# Tuning a nanobody against an actinomycete carrier domain

The target is a carrier domain-containing protein from Actinomycetes, and the sequence used here may represent just one domain of it. The site is a mostly helical surface, rich in hydrophobic side chains, with a few polar and charged residues among them.

Target sequence: MCEPLTLDGVRAAVAELLYQEPSAVDDGADLLAEGLDSVRILSLVERWRQNGAQVSFLELAERPTVAAWWLLLSARLPGDDRG

Starting nanobody (VHH): EVQLVESGGGLVEAGGSLRLSCVASGLSLILFGAAWFRQVPGQEREFVSHISVDGDDTYYADSVKGRFTISRDNAKNAMYLQMNELKPDDTAVYYCAAREPFVRDIRSPENASFWGQGTQVTVSS

Computed backbone of the complex, before any changes:
């Protein structure tokens, strides 16, 4: 059973990996400048794919911000009726 | 848009040296493994060298070991290939490539995510 992926879920995952509070996450911040690396991005890809998300390392690496990641992930959610 | 741009190729006499550069834009090379391949017309791209995402591991084709050195400079978003003791058999178009970290088959060109357009290296006898 897949957990629903939400923007708050993306923020929480990023906060966890950067050792920040979720409320401190800036959705537009460059996550590489914040210290996120390829190992951490790969772990997110694996975690999100295990929960049914359609995502690749390349897509996350091209625009490493919470906002860009949520835009990508939310457009691909299973059963999403645009709504 | 992602671009990898090679430079530093040219004509050199056998025994000479060249240093190839590859600069990335639209992509932070720090997230990727980096590789050099080369191609002679009519042949498939041949593995030359690979450097891991963290820079700790370097790999070389047997034909270039001891003569070529791969390196990266993440602050400049670049990687390099220092080519010493060049031989006529090293004549080829050299391509840089970026690839996802920790790929198992580093010698395969099919595991590259992005390619440069190539720089010609010609070694005269």

Residues are numbered sequentially along each chain, not by an antibody scheme. Every statement about binding rests on a prediction: structures and outcomes alike are computed, not measured.

In the starting model, the binder's CDR1 sets L31 among target L32, D37, S38, I41 and A61, and F32 against target F57, L58 and A61. From CDR3, E100 leans on target F57, P101 meets target S38, L42 and F57, and F102 covers target V39 and L42. Binder S113 and F114 both rest on target L58.

## Trial 1: L31→N + V53→H

With L31→N + V53→H, predicted affinity is far lower than for the starting design, and the nanobody cannot be placed reliably. Binder L31 normally nestles against target L32, I41 and A61, whereas V53 in CDR2 only grazes target S38. A polar amide in that greasy niche is the likelier problem, though the histidine may contribute.

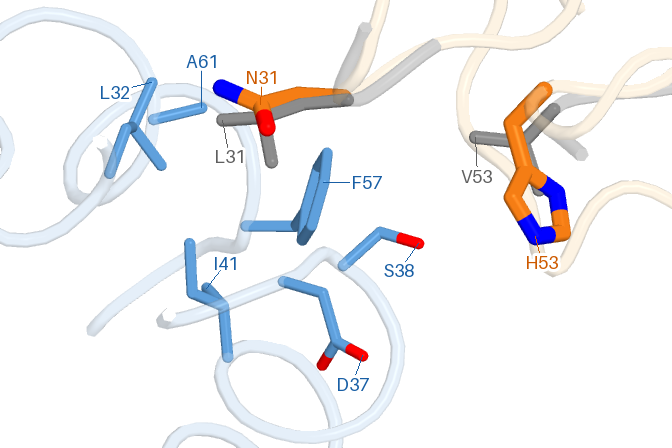
L31→N + V53→H laid onto the earlier design's pose, with old side chains gray, new ones orange, and target L32, D37, S38, I41, F57 and A61 blue. These views use one predicted model apiece and draw its polar contacts as dashes; a bond that most other predictions lack is treated as absent in the text.

## Trial 2: V103→I + F114→L

V103→I + F114→L is predicted to strengthen binding, and both mutations are carried forward. Binder position 103 has no lasting contact either way, and L114 gives up the phenylalanine's contact with target L58. The gains appear elsewhere: binder L27 settles against target L58 and A61, and framework V2 reaches target E62. Perhaps removing the ring lets this side of the nanobody seat differently, but neither mutation is tested alone.

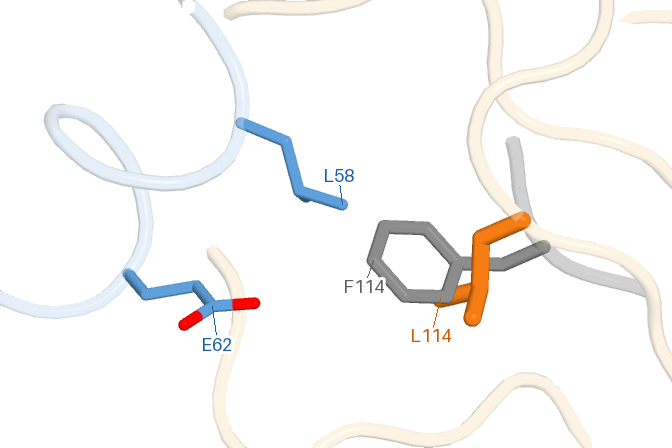
F114→L beside target L58 and E62.

## Trial 3: S28→F + F32→G

After S28→F + F32→G, the modelled interaction gets much weaker than in the best design so far, and the binding geometry becomes uncertain. Glycine removes the ring that covers target F57, L58 and A61, and may loosen CDR1 too. Extra bulk at binder S28, which only brushes target L32, evidently offers no rescue.

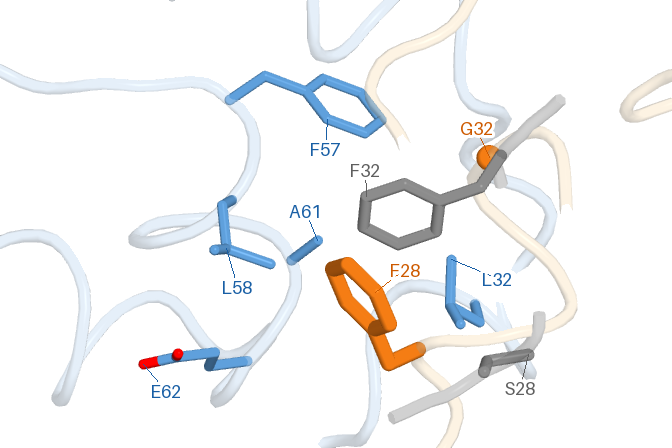
F32→G and S28→F with target L32, F57, L58, A61 and E62.

## Trial 4: L27→G + E100→M

L27→G + E100→M is predicted to diminish binding sharply, leaving no trustworthy model of the complex. In the best design so far, binder L27 lies across target L58, A61 and E62, and binder E100 flanks target F57. Methionine could in principle suit an aromatic neighbour, so loss of the leucine is the more obvious suspect, though an unproven one.

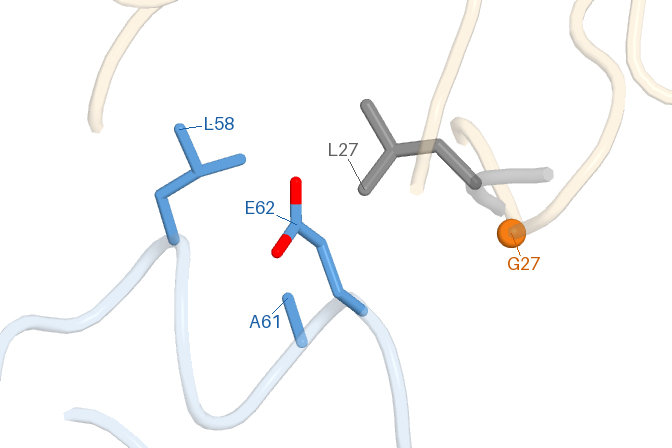
L27→G opposite target L58, A61 and E62.

## Trial 5: L31→T + P101→F

Predicted affinity is far lower with L31→T + P101→F, and no dependable arrangement emerges. Binder L31 and P101 both contact target S38 and F57. Threonine is probably too short and polar to fill the leucine's place, while phenylalanine adds bulk and removes proline's restraint on the CDR3 backbone.

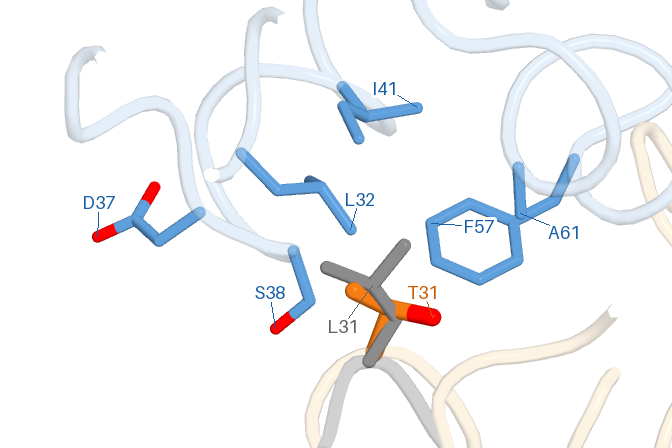
L31→T laid onto the earlier design's pose, among target L32, D37, S38, I41, F57 and A61.

## Trial 6: V53→L + F102→Y

The pair V53→L + F102→Y is predicted to weaken binding. Binder L53 skims target S38 just as valine does. Binder Y102 keeps the contact with target V39 but loses L42, which suggests that the added hydroxyl sits poorly on this aliphatic patch.

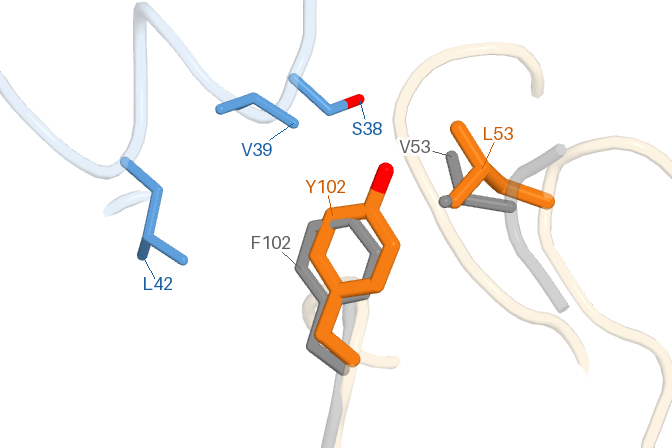
F102→Y and V53→L near target S38, V39 and L42.

## Trial 7: L27→K + L31→M

With L27→K + L31→M, the modelled interaction gets far weaker, and the new contacts are too uncertain to read. Lysine brings a charge to where binder L27 meets target L58 and A61, and any attraction to target E62 appears insufficient. Methionine keeps binder position 31 hydrophobic but may miss the fit of a branched leucine.

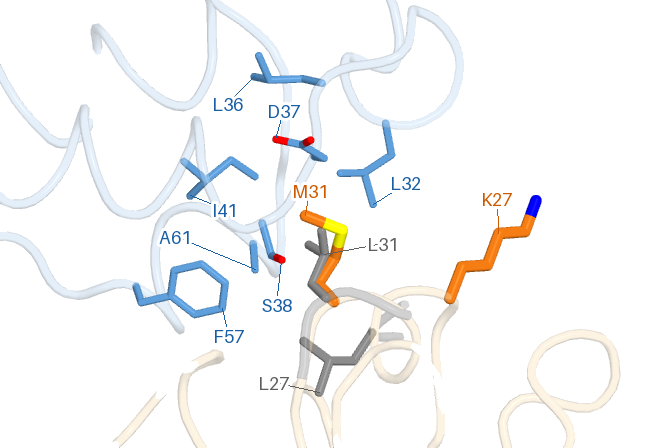
L31→M and L27→K with target residues including L32, I41, F57 and A61.

## Trial 8: F32→Y + P101→L

F32→Y + P101→L gives much lower predicted affinity, with no convincing placement on the target. Both original binder residues bear on target F57. A tyrosine hydroxyl could be costly to bury there, and leucine could alter the loop shape that proline supports; either might account for the result.

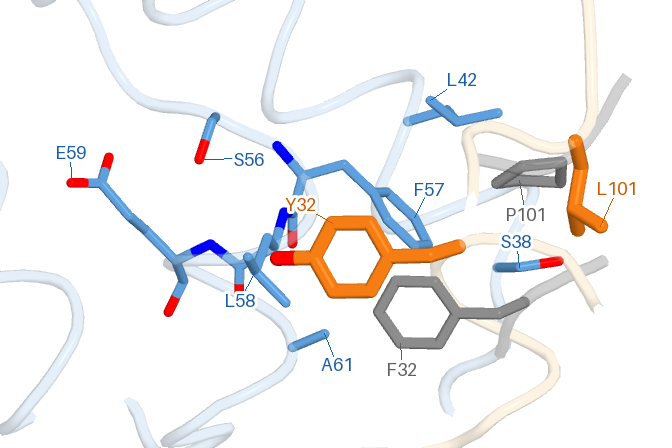
P101→L and F32→Y laid onto the earlier design's pose, with target residues including S38, L42, F57 and L58.

## Trial 9: G26→R + R99→L

G26→R + R99→L gives higher predicted affinity and becomes the best design so far. The contacts do not explain why. Binder G26 makes only glancing contact with target E62, and the arginine replacing it lies near target R63, a pairing of positive charges that would ordinarily repel. Binder position 99 has no persistent target contact as either arginine or leucine.

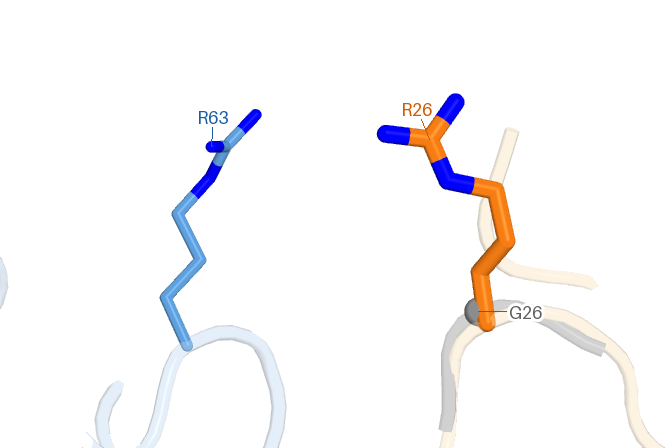
G26→R next to target R63.

## Trial 10: L27→F + F102→L

L27→F + F102→L leaves predicted affinity about the same, and the pair is not kept. Binder F27 holds target L58 but not A61 or E62, and binder L102 holds target L42 but not V39. Binder L31 also loses target D37, and binder S113 loses target L58, while binder R26 is no longer close to target R63. Relief of that repulsion may offset the lost packing, and both new side chains remain hydrophobic.

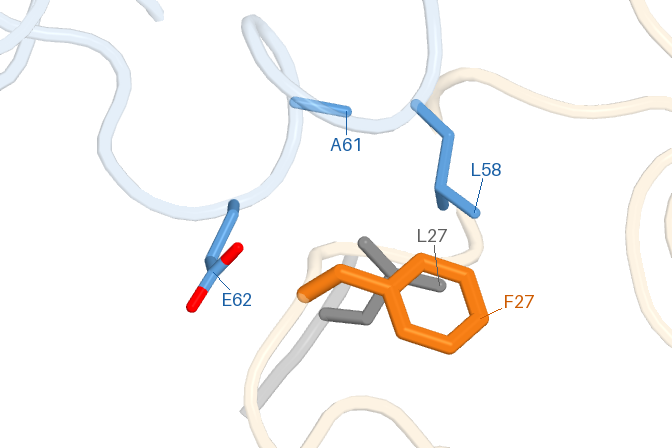
L27→F with target L58, A61 and E62.

## Trial 11: F32→T + S113→W

Combining F32→T + S113→W is predicted to weaken binding greatly, and the nanobody's position becomes ill defined. Threonine is unlikely to cover target F57, L58 and A61 as the phenyl ring does. Tryptophan may also crowd the spot where the small binder S113 already meets target L58.

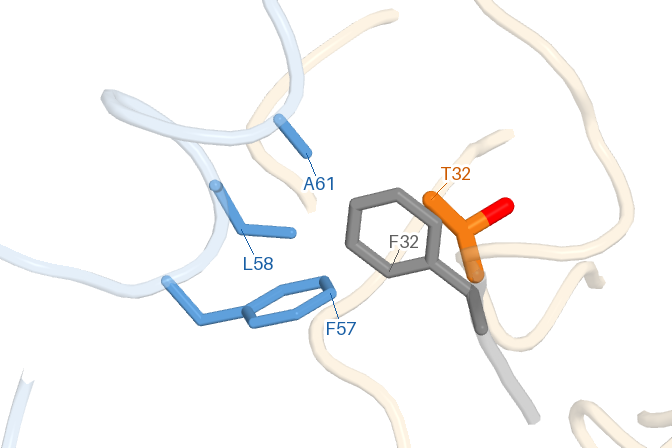
F32→T facing target F57, L58 and A61.

## Trial 12: R26→G + V53→D

Under R26→G + V53→D, the modelled interaction gets weaker. This happens although binder D53 gains a hydrogen bond to target S38 and binder G26 removes the charge near target R63. Stripping water from the aspartate may cost more than the bond returns, or the arginine may help in a way the contacts do not show.

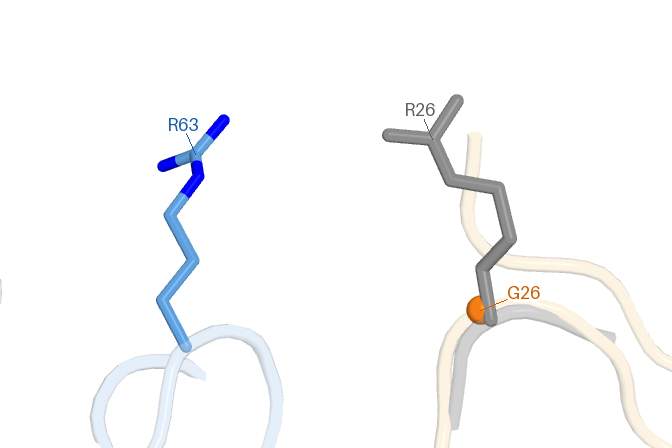
R26→G beside target R63.

## Trial 13: E100→Y + F102→M

For E100→Y + F102→M, predicted affinity is far lower. Binder Y100 lies against target F57, as the glutamate does, but M102 keeps no stable hold on target V39 or L42. Binder S113 also parts from target L58. The flexible methionine seems a poor substitute for the ring, although the tyrosine could be shifting CDR3 as well.

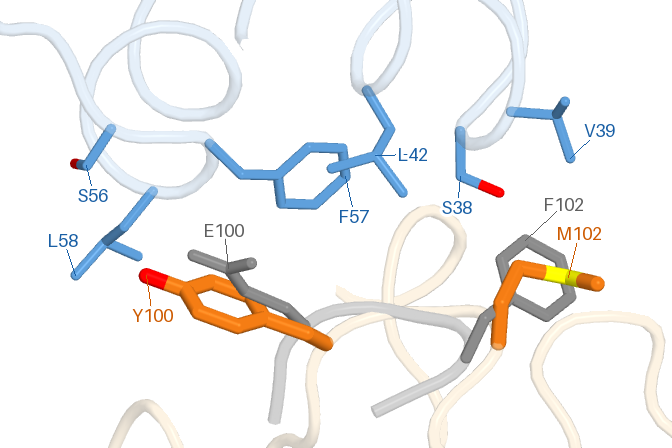
E100→Y and F102→M with target residues including V39, L42, F57 and L58.

## Trial 14: S28→M + F32→V

S28→M + F32→V makes the modelled interaction much weaker. Binder M28 gains real packing against target L32, but V32 hardly reaches target F57 and loses L58 and A61. Binder L27 also slips off target E62. A new contact at the rim apparently cannot pay for a hole in the middle.

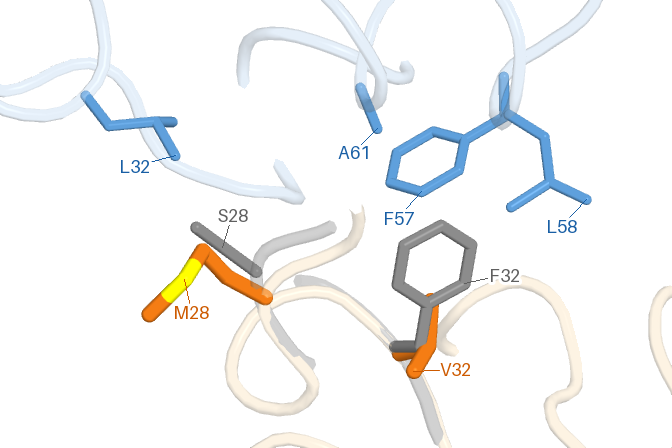
F32→V and S28→M with target L32, F57, L58 and A61.

## Trial 15: I30→K + R104→E

The pair I30→K + R104→E is predicted to boost binding, and both mutations join the best design so far. Neither binder position engages the target consistently, before or after, so direct contacts offer no explanation. An effect on loop conformation or charge distribution is possible.

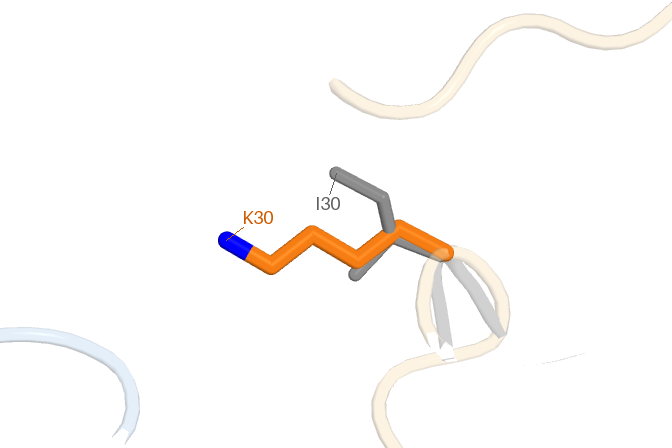
I30→K, with no target residue close enough to be drawn.

## Trial 16: R26→G + R107→P

With R26→G + R107→P, predicted affinity is lower. Binder position 26 trades its proximity to target R63 for a faint touch on target E62, and binder position 107 has no regular partner in either form. Together with trial 12, this hints that R26 is useful, but the proline could equally be distorting CDR3.

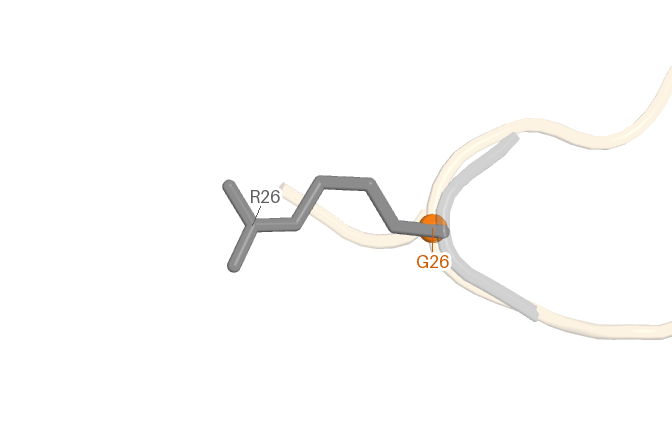
R26→G, with no target residue near enough to appear.

## Trial 17: K30→R + V53→W

K30→R + V53→W is predicted to diminish binding. Yet contact grows: binder R30 now brushes target L32, L36 and S38, and binder W53 presses against target S38 and V39. The contacts alone do not explain the loss, though fitting such large side chains around target S38 may strain the neighbouring packing.

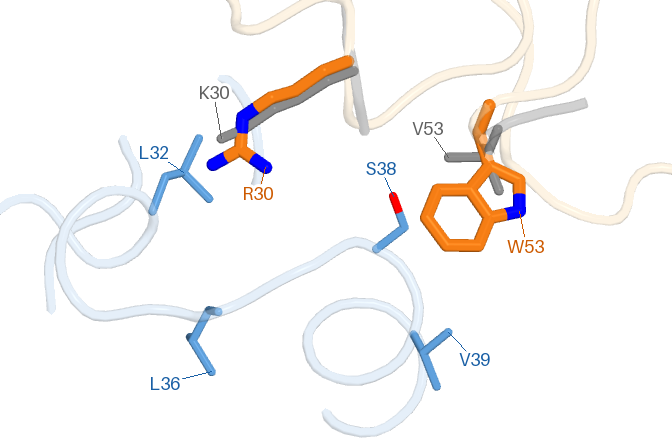
V53→W and K30→R around target L32, L36, S38 and V39.

## Trial 18: P101→W + F102→M

After P101→W + F102→M, the modelled interaction gets far weaker, and no credible binding mode remains. In the best design so far, binder P101 fits against target S38 and F57, with binder F102 on target V39. Tryptophan is probably too large for the proline's space, and methionine may again fail to stand in for the ring.

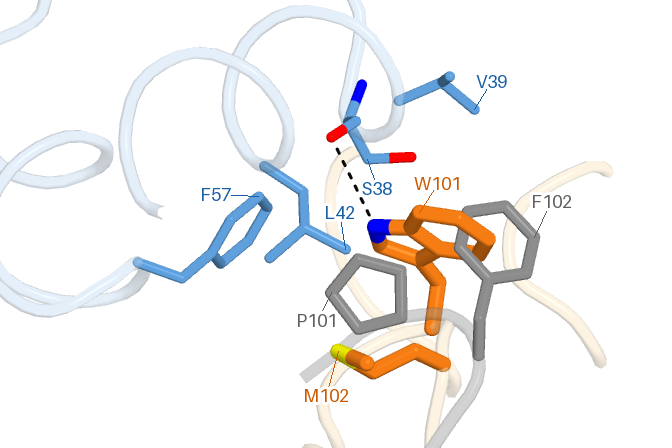
P101→W and F102→M with target S38, V39, L42 and F57.

## Trial 19: F32→V + S113→F

F32→V + S113→F is predicted to weaken binding severely, and the complex cannot be modelled with confidence. Trial 14 suggests that valine at binder position 32 is too short to span target F57, L58 and A61. A ring at binder position 113, beside target L58, does not compensate and may add crowding.

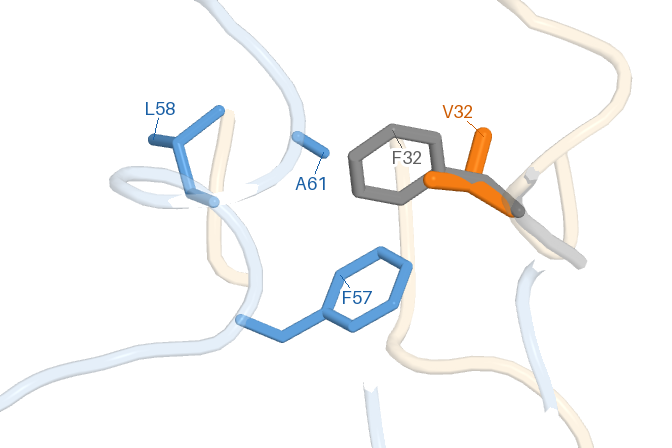
F32→V opposite target F57, L58 and A61.

## The final design

The best design overall comes from trial 15 and carries G26→R + I30→K + R99→L + V103→I + R104→E + F114→L. Its predicted affinity is far higher than that of the starting design, although confidence in the modelled interface is moderate.

Final sequence: EVQLVESGGGLVEAGGSLRLSCVASRLSLKLFGAAWFRQVPGQEREFVSHISVDGDDTYYADSVKGRFTISRDNAKNAMYLQMNELKPDDTAVYYCAALEPFIEDIRSPENASLWGQGTQVTVSS

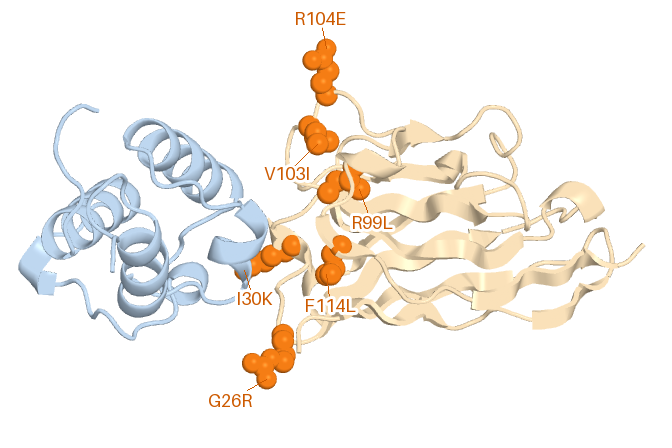
The whole final complex, with the target pale blue, the binder pale orange, and side chains that differ from the start as orange spheres.

## What this target wants from a binder

The predictions favor close hydrophobic cover of target F57, L58 and A61 and the adjoining L32 and I41. On the binder, that means a branched leucine at 31, a phenyl ring at 32 and a compact proline at 101. Every pair of mutations touching one of these gives far lower predicted affinity, even when the substitution looks conservative.

Around that core, binder positions 27 and 102 appear to need substantial nonpolar side chains, and exchanging their leucine and phenylalanine together is tolerated. Binder V2, E100 and S113 complete the interface against target E62, F57 and L58, respectively.

The predicted gains come from pairs of mutations at the edge of the interface or away from it, and are best kept as pairs, since none is isolated. The models argue against shrinking the core residues or making them polar, against large rings at binder positions 101 and 113, and against replacing binder V53 merely to gain contact with target S38.